Target, a DUF6894 domain-containing protein from Sphingomonas: MPIYYFEIADANPAIPCVGENLPSLAAARCFALKYAGLLIRDQGEVFWGGEEWVMTVSDVNHLTMFTIMICSTDAPATLNLKMLI

Starting design, a 69-residue minibinder: NDITYSIKLIGGSEGRSIEFIFSDLKSKYGPVSVTVIINDFIADDDEEDLSEEAIEEFRDYIKEFLKNN

Predicted complex (target, then binder):
């Protein structure tokens, strides 16, 4: 069963690389999305500063299989209020 | 319905891009949006893009964060 590595670029504080044995790339994408959600729930204060996160998923040979980019924006009404401050 | 998604093939056989937008999530500052972009660089997979279960689990984690912050 293949191993996939999950890395978050430029995290502050740094997040250790995670390795997971998964049966397919489809399973790796699902795991990556769930893992990203958990990180936001538990460490979202750093995330919710408007900066985007990029998770890179690679195989044993360090070939990038896919990336997940996650960012947040306020609703238009909220953005107008913040711009006045 | 707070989830919008699209799938775009990346030109030159570089794979595909999958975008999810979670709109109108409630926060203490009003509604917010979260965008997820998945870029697949290995396009040999016939399986489903993402399970509905994984997408809903991600959304629920975001909602939990917004309730507490």
């Amino acid at each position: 069963m293949p191993i996939y590595y999950f890395e978050i670029a430029d995290a502050n504080p740094a997040i250790p690389c995670v390795g997971e044995n998964l049966p397919s790339l489809a399973a790796a994408r699902c795991f990556a999305l769930k893992y990203a959600g958990l990180l936001i729930r538990d460490q979202g204060e750093v995330f919710w500063g408007g900066e985007e996160w990029v998770m890179t998923v690679s195989d044993v040979n360090h070939l990038t299989m896919f990336t997940i980019m996650i960012c947040s924006t306020d609703a238009p009404a909220t953005l107008n209020l913040k711009m006045l401050i | 319905n707070d989830i919008t998604y699209s799938i775009k093939l990346i030109g030159g056989s570089e794979g595909r891009s999958i975008e999810f937008i979670f709109s109108d999530l409630k926060s203490k500052y009003g509604p917010v949006s979260v965008t997820v972009i998945i870029n697949d660089f290995i396009a040999d997979d016939d399986e489903e893009d993402l399970s509905e279960e994984a997408i809903e689990e991600f959304r629920d984690y975001i909602k939990e964060f917004l309730k507490n912050n």

The site combines an exposed strand edge with a neighbouring helical face. The binder's third strand pairs with target residues Met65 to Thr73 through backbone hydrogen bonds. Its helix lies along the target surface from Cys30 to Trp48, where nonpolar groups such as Leu33 and Ile40 are flanked by positively charged Lys34 and Arg41. An acidic binder loop between strand and helix approaches target Arg29.

The structures here are models, so every effect on binding is a prediction rather than a measurement. Each trial alters the incumbent, the best design so far, and is judged against it. Changed residues always belong to the binder, and the partners they touch belong to the target.

## Trial 1: Val36→Ala/Tyr61→Trp

Val36, on the pairing strand, rests against target Ile70, while helix residue Tyr61 covers Gly37, Leu38 and Arg41. The variant ranks far lower. Trp61 keeps the same partners, but Ala36 only grazes Met69 and Ile70, and the salt bridge from binder Glu64 to target Arg41 disappears. A hollow beside Ile70 or crowding by the larger ring could be responsible.

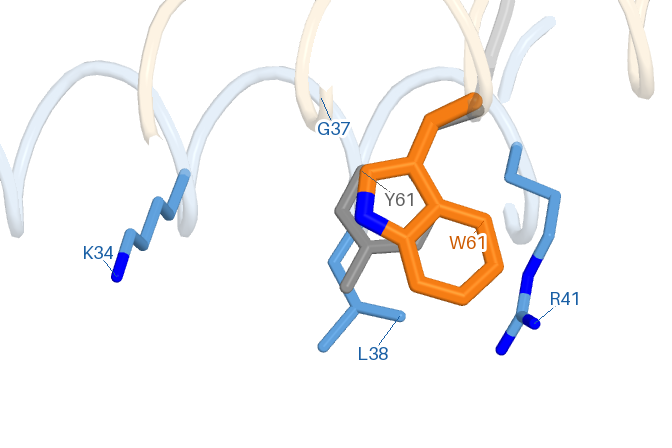
Tyr61→Trp beside target Lys34, Gly37, Leu38 and Arg41, with the old side chain gray, the new one orange and target residues blue. Dashes in these pictures mark polar contacts in a single prediction; only those that persist from model to model count as bonds in the text.

## Trial 2: Phe58→Thr/Ile62→His

In the helix, Phe58 fits among target Leu33, Ala36, Gly37, Ile40 and Ile70, and Ile62 adds contact with Ile40. The pair of changes is predicted to be severely damaging. No reliable binding arrangement emerges, so new contacts cannot be assigned. Smaller or more polar groups probably cover this greasy patch poorly.

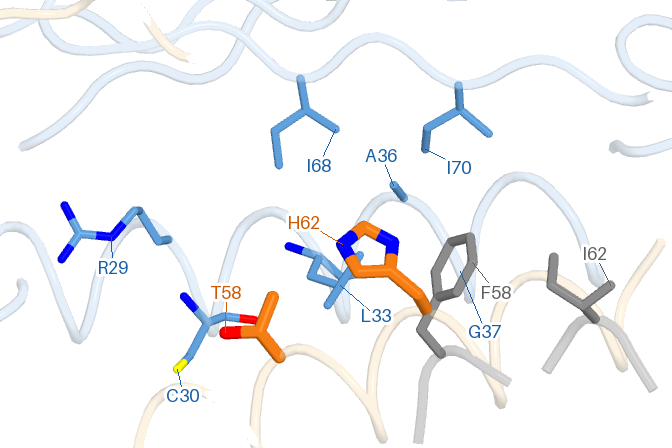
Phe58→Thr/Ile62→His laid onto the earlier design's pose, near target Leu33, Ala36, Gly37 and Ile70.

## Trial 3: Ile37→Gly/Asp40→Glu

Strand residue Ile37 meets target Met69 through both backbone and side chain, and Asp40 forms a salt bridge with Arg29. The prediction puts the variant about level with the incumbent, which stays. Gly37 gives up the packing but retains the backbone hydrogen bond, and Glu40 preserves the salt bridge. Main-chain pairing may be the essential contribution at position 37.

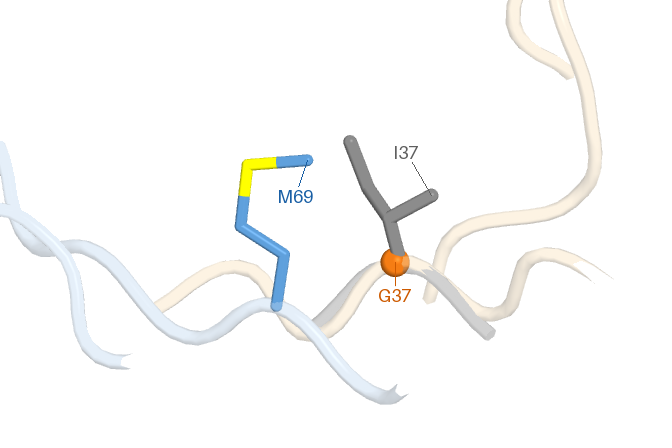
Ile37→Gly next to target Met69.

## Trial 4: Glu47→Leu/Tyr61→Met

Loop residue Glu47 hydrogen-bonds to target Ser24 and touches Ala26; Tyr61 lies over Gly37, Leu38 and Arg41. Both changes together are predicted to be tolerated, without gain, and are not kept. Leu47 merely brushes Arg29, suggesting that the Ser24 bond is dispensable. Met61 covers the tyrosine's partners and reaches Lys34, so a flexible nonpolar chain appears able to replace the ring.

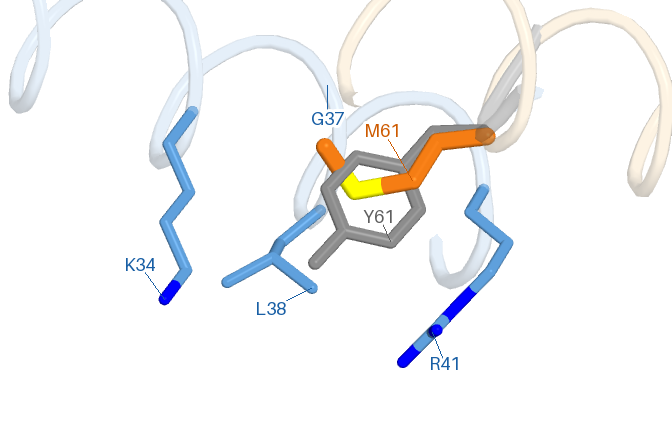
Tyr61→Met with target Lys34, Gly37, Leu38 and Arg41.

## Trial 5: Ala54→Leu/Ile55→Arg

Early in the helix, Ala54 sits against target Cys30 and Lys34, and Ile55 has only glancing contact with Leu33. This design comes out far behind in the prediction. Its placement on the target is too uncertain for contacts to explain the loss. Arginine may be unwelcome near an already positive surface, but its effect cannot be separated from the leucine's.

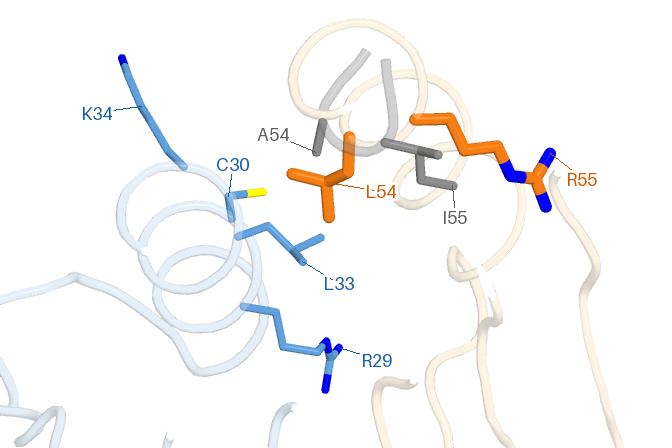
Ala54→Leu/Ile55→Arg near target Arg29, Cys30, Leu33 and Lys34.

## Trial 6: Pro31→Val/Leu50→Val

Pro31, just before the pairing strand, skims target Asp74, Ala75 and Thr78. Loop residue Leu50 nestles against Arg29, Cys30 and Leu33. The rank is essentially unchanged, and the incumbent remains. Val31 makes a backbone hydrogen bond with Ala75 and touches Pro76, whereas the shorter Val50 scarcely reaches the leucine's partners. A gain at one end may offset a loss at the other.

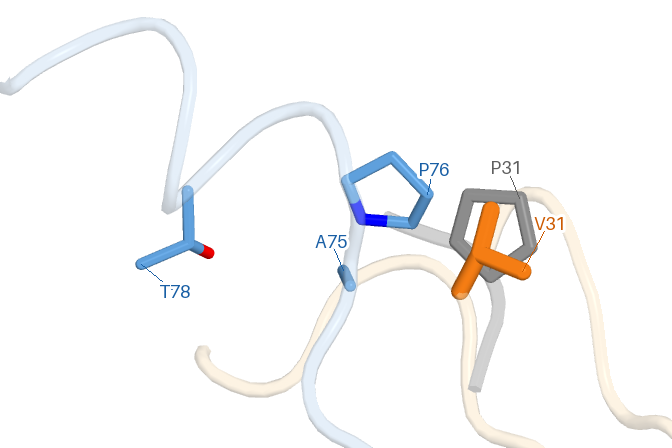
Pro31→Val beside target Ala75, Pro76 and Thr78.

## Trial 7: Asp44→Leu/Ala54→Trp

Asp44, in the acidic loop, has no lasting partner, while Ala54 faces target Cys30 and Lys34. The variant is predicted to bind much more weakly. The model finds no dependable way to seat it, leaving the cause open. The broad indole may fit badly at position 54, or replacing the aspartate may disturb the loop and its attraction to a positive surface.

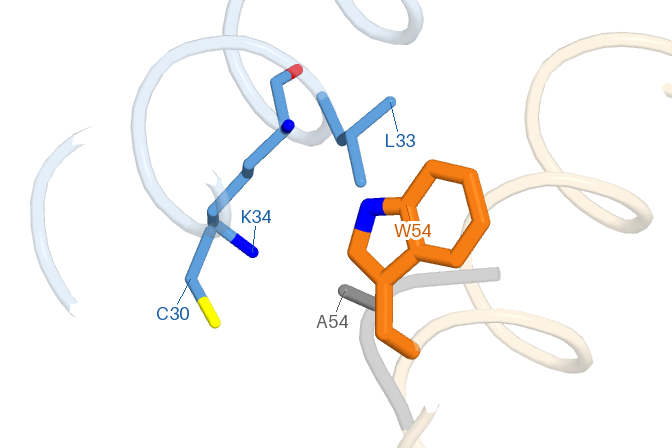
Ala54→Trp by target Cys30, Leu33 and Lys34.

## Trial 8: Glu47→His/Leu66→Asn

Glu47 contacts target Ser24 and Ala26, and Leu66, at the far end of the helix, leans on Trp48. The result is inferior by the score. Neither new residue holds a steady contact. Since Glu47 was replaced without evident cost in trial 4, the likelier cause is the loss of nonpolar cover on target Trp48.

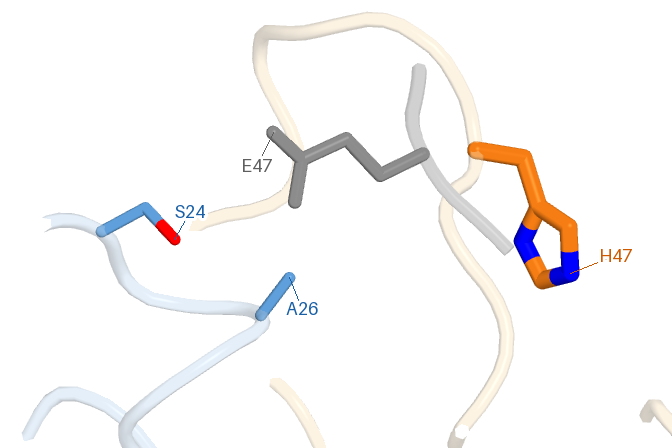
Glu47→His near target Ser24 and Ala26.

## Trial 9: Ser33→Tyr/Ile37→Phe

Both positions lie on the pairing strand: Ser33 bonds through its backbone to target Thr73, and Ile37 both bonds to and rests on Met69. The variant ranks higher and becomes the incumbent. With the backbone bonds intact, Tyr33 reaches Ala75 and Leu79, and Phe37 lies against Met69. Binder Asp46 also gains a hydrogen bond to the backbone of target Ala26. Aromatic residues suit strands and plausibly bury more surface here, though neither change can be credited alone.

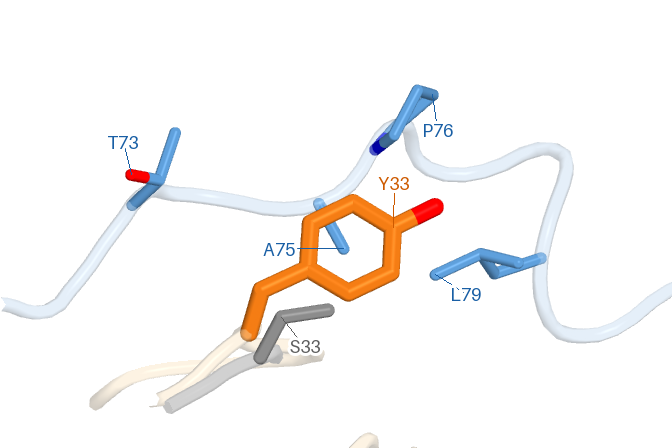
Ser33→Tyr with target Thr73, Ala75, Pro76 and Leu79.

## Trial 10: Ile42→Phe/Glu64→Leu

In the new incumbent, loop residue Ile42 touches target Leu63 and Met65 and bonds to the Met65 backbone. On the helix, Glu64 forms a salt bridge with Arg41. Weaker binding is predicted for this variant. Phe42 finds no additional partners, and Leu64 touches Arg41 but cannot pair with its charge. The missing salt bridge may contribute, as may contacts lost with target Trp48 and Ala75.

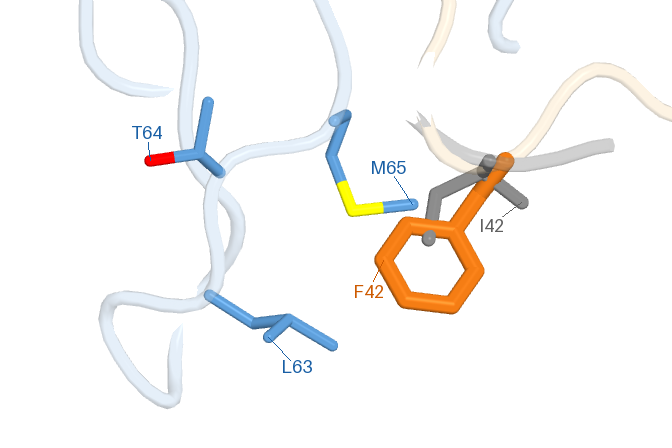
Ile42→Phe beside target Leu63, Thr64 and Met65.

## Trial 11: Phe58→Ala/Phe65→Tyr

Phe58 occupies the nonpolar patch between the target's helix and strand, while Phe65, further along the binder helix, lies on Arg41, Gly44 and Trp48. The design comes out behind in the prediction. Tyr65 maintains those contacts, but Ala58 reaches only Leu33. Together with trial 2, this points to a need for a large hydrophobic group at position 58.

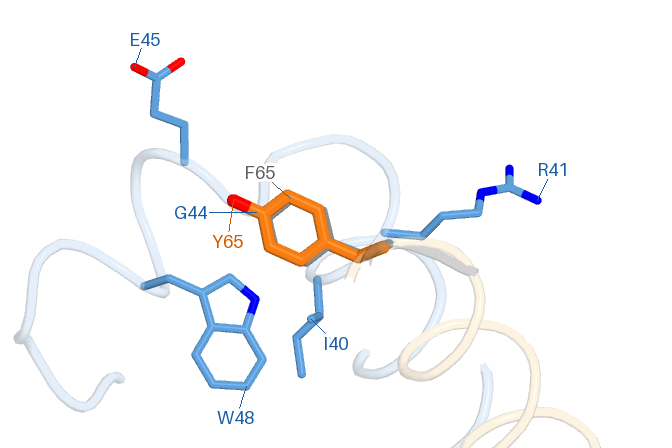
Phe65→Tyr among target Ile40, Arg41, Gly44, Glu45 and Trp48.

## Trial 12: Asp46→Glu/Ala54→Tyr

Loop residue Asp46 bonds to the backbone of target Ala26 and forms a salt bridge with Arg29; Ala54 touches Cys30 and Lys34. The score shows no real difference, so the incumbent stands. Glu46 has no stable partner, but binder Asp44 takes up a salt bridge with Arg29, perhaps compensating. Tyr54 rests on Cys30, so bulk at position 54 cannot by itself explain trials 5 and 7.

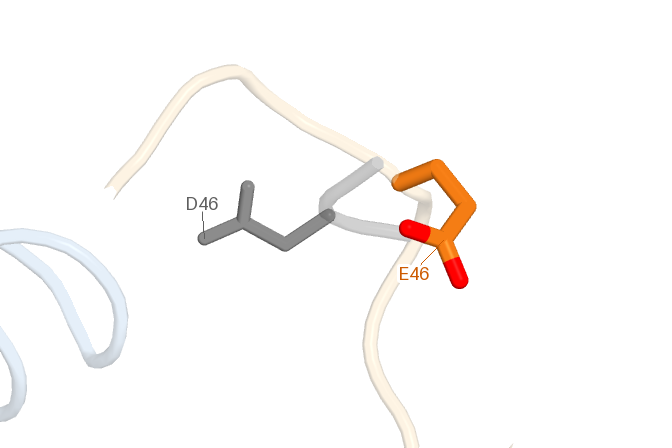
Asp46→Glu, with the old binder laid onto the new pose and no target residue close enough to draw.

## Trial 13: Leu50→Trp/Glu57→Ser

Leu50 sits against target Arg29, Cys30 and Leu33, and helix residue Glu57 runs alongside Lys34. The variant is markedly inferior by the score. Ser57 still touches Lys34, though without a complementary charge. Trp50 loses Cys30, and binder Asp46 loses its bond to target Ala26, suggesting that the large ring displaces the loop.

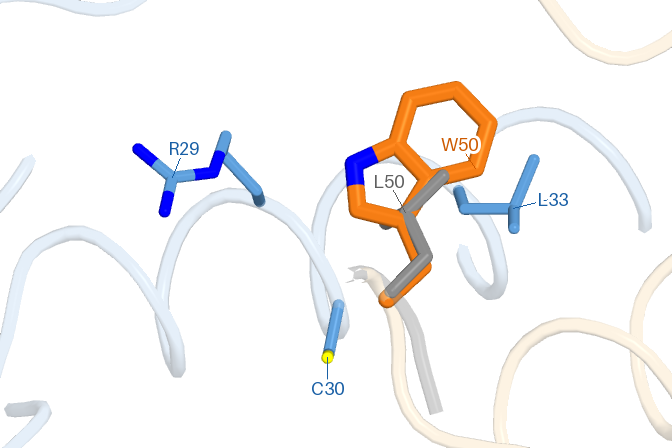
Leu50→Trp near target Arg29, Cys30 and Leu33.

## Trial 14: Leu50→Trp/Leu66→Val

The leucines lie at opposite ends of the helix, Leu50 by target Arg29, Cys30 and Leu33, and Leu66 on Trp48. The prediction places this design well below the incumbent, by a large margin. Val66 retains Trp48, while Trp50 again loses Cys30 and now extends to Phe66 and Ile68. Binder Tyr29 and Val32 both lose hold of target Trp48. As the change shared with trial 13, Trp50 is the leading suspect, despite reaching more of the target.

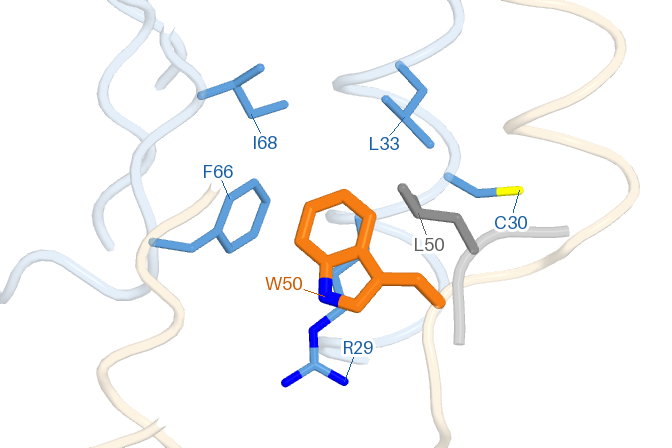
Leu50→Trp with target Arg29, Cys30, Leu33, Phe66 and Ile68.

## Trial 15: Leu25→His/Val34→Asn

Loop residue Leu25 hardly reaches target Asn80, whereas strand residue Val34 presses on Trp48. Binding is predicted to be far weaker. His25 has no consistent partner, and Asn34 lies among Phe47, Trp48 and Ser72. The binder shifts, breaking its backbone bonds to target Thr73 and Ala75. A polar amide in aromatic surroundings probably unsettles this end of the strand pairing.

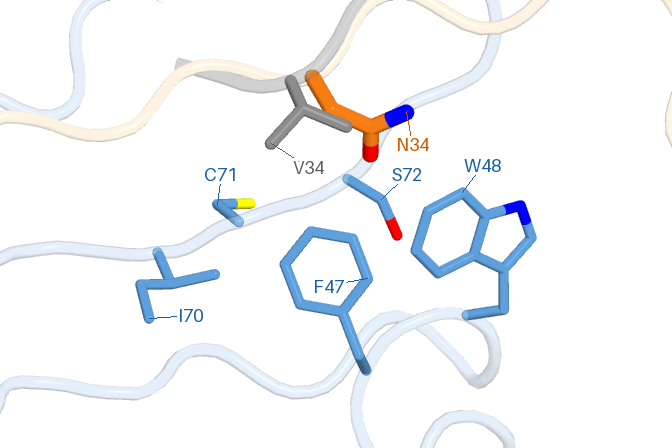
Val34→Asn among target Phe47, Trp48, Ile70, Cys71 and Ser72.

## Trial 16: Tyr33→Asp/Phe41→Tyr

Tyr33 bonds to target Thr73 and covers Ala75 and Leu79. Phe41, just past the strand, touches Thr64, Phe66 and Thr67 and bonds to the Met65 backbone. The variant ranks lower. Tyr41 preserves the phenylalanine's contacts, but Asp33 keeps only its backbone bond. The lost ring packing, together with aspartate's poor fit to strands, is the more likely explanation.

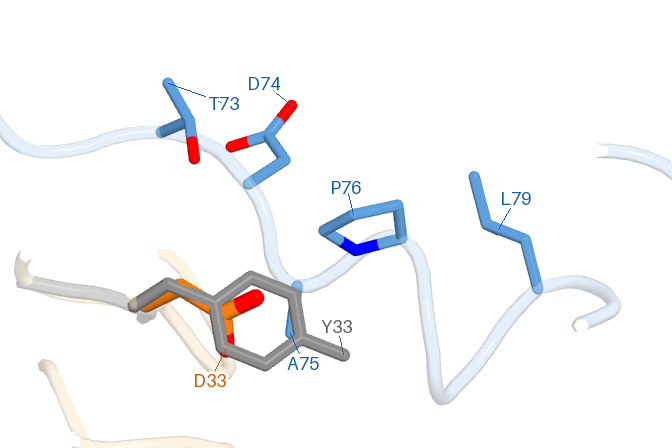
Tyr33→Asp beside target Thr73, Asp74, Ala75, Pro76 and Leu79.

## Trial 17: Ile21→Asp/Asp40→Pro

Ile21, on the second strand, makes only faint contact with target Leu79. Asp40, at the end of the pairing strand, forms a salt bridge with Arg29. The changes are predicted to be advantageous, and both are kept. Asp21 has no persistent partner, and Pro40 gives up the salt bridge for light contact with Met65 and Phe66, while binder Asp44 settles against target Leu25. These contacts do not readily explain the gain; proline may stiffen the entry to the loop in a useful shape.

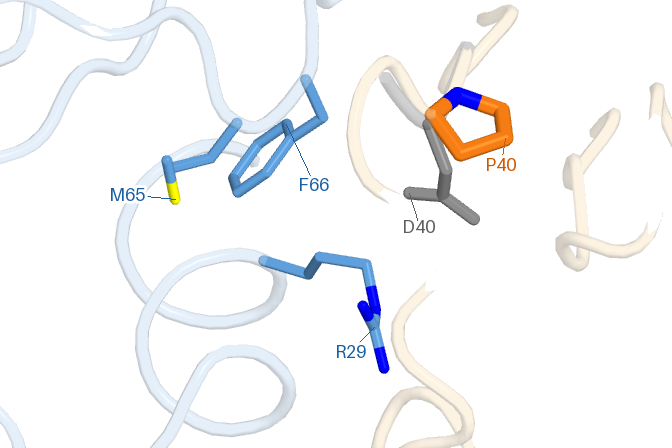
Asp40→Pro near target Arg29, Met65 and Phe66.

## The resulting design

The best design overall: NDITYSIKLIGGSEGRSIEFDFSDLKSKYGPVYVTVFINPFIADDDEEDLSEEAIEEFRDYIKEFLKNN

It carries Ile21→Asp/Ser33→Tyr/Ile37→Phe/Asp40→Pro and ranks far higher than the starting design, with a confidently modelled interface.

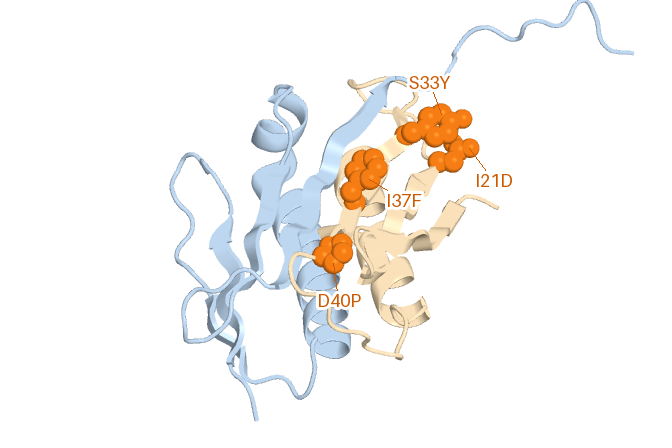
The final complex, with the target pale blue, the binder pale orange and side chains that differ from the start shown as orange spheres.

## What the target wants

The predictions favor an unbroken strand pairing, with binder positions 31, 33, 35, 37, 39, 41 and 42 bonding to the target backbone from Ala75 to Met65. Aromatic residues at 33 and 37 suit this strand as a pair, and small hydrophobic residues at 34 and 36 meet target Trp48 and Ile70.

On the helical side, they favor a large nonpolar group at 58, supported by Ile62, an aromatic ring at 65 and leucine at 66 against target Trp48. Position 61 accepts tyrosine or methionine, and position 50 a modest aliphatic side chain. Acidic residues facing target Lys34 and Arg41 are reasonable to retain, although individual salt bridges can be spared, and binder positions 40, 46 and 47 allow some variety.

Because every change was tested with a partner, the cautions are inferences. The predictions argue against tryptophan at 50, shrinking the side chain at 58, aspartate at 33, and polar residues at 34 or 66, where the target presents the ring of Trp48.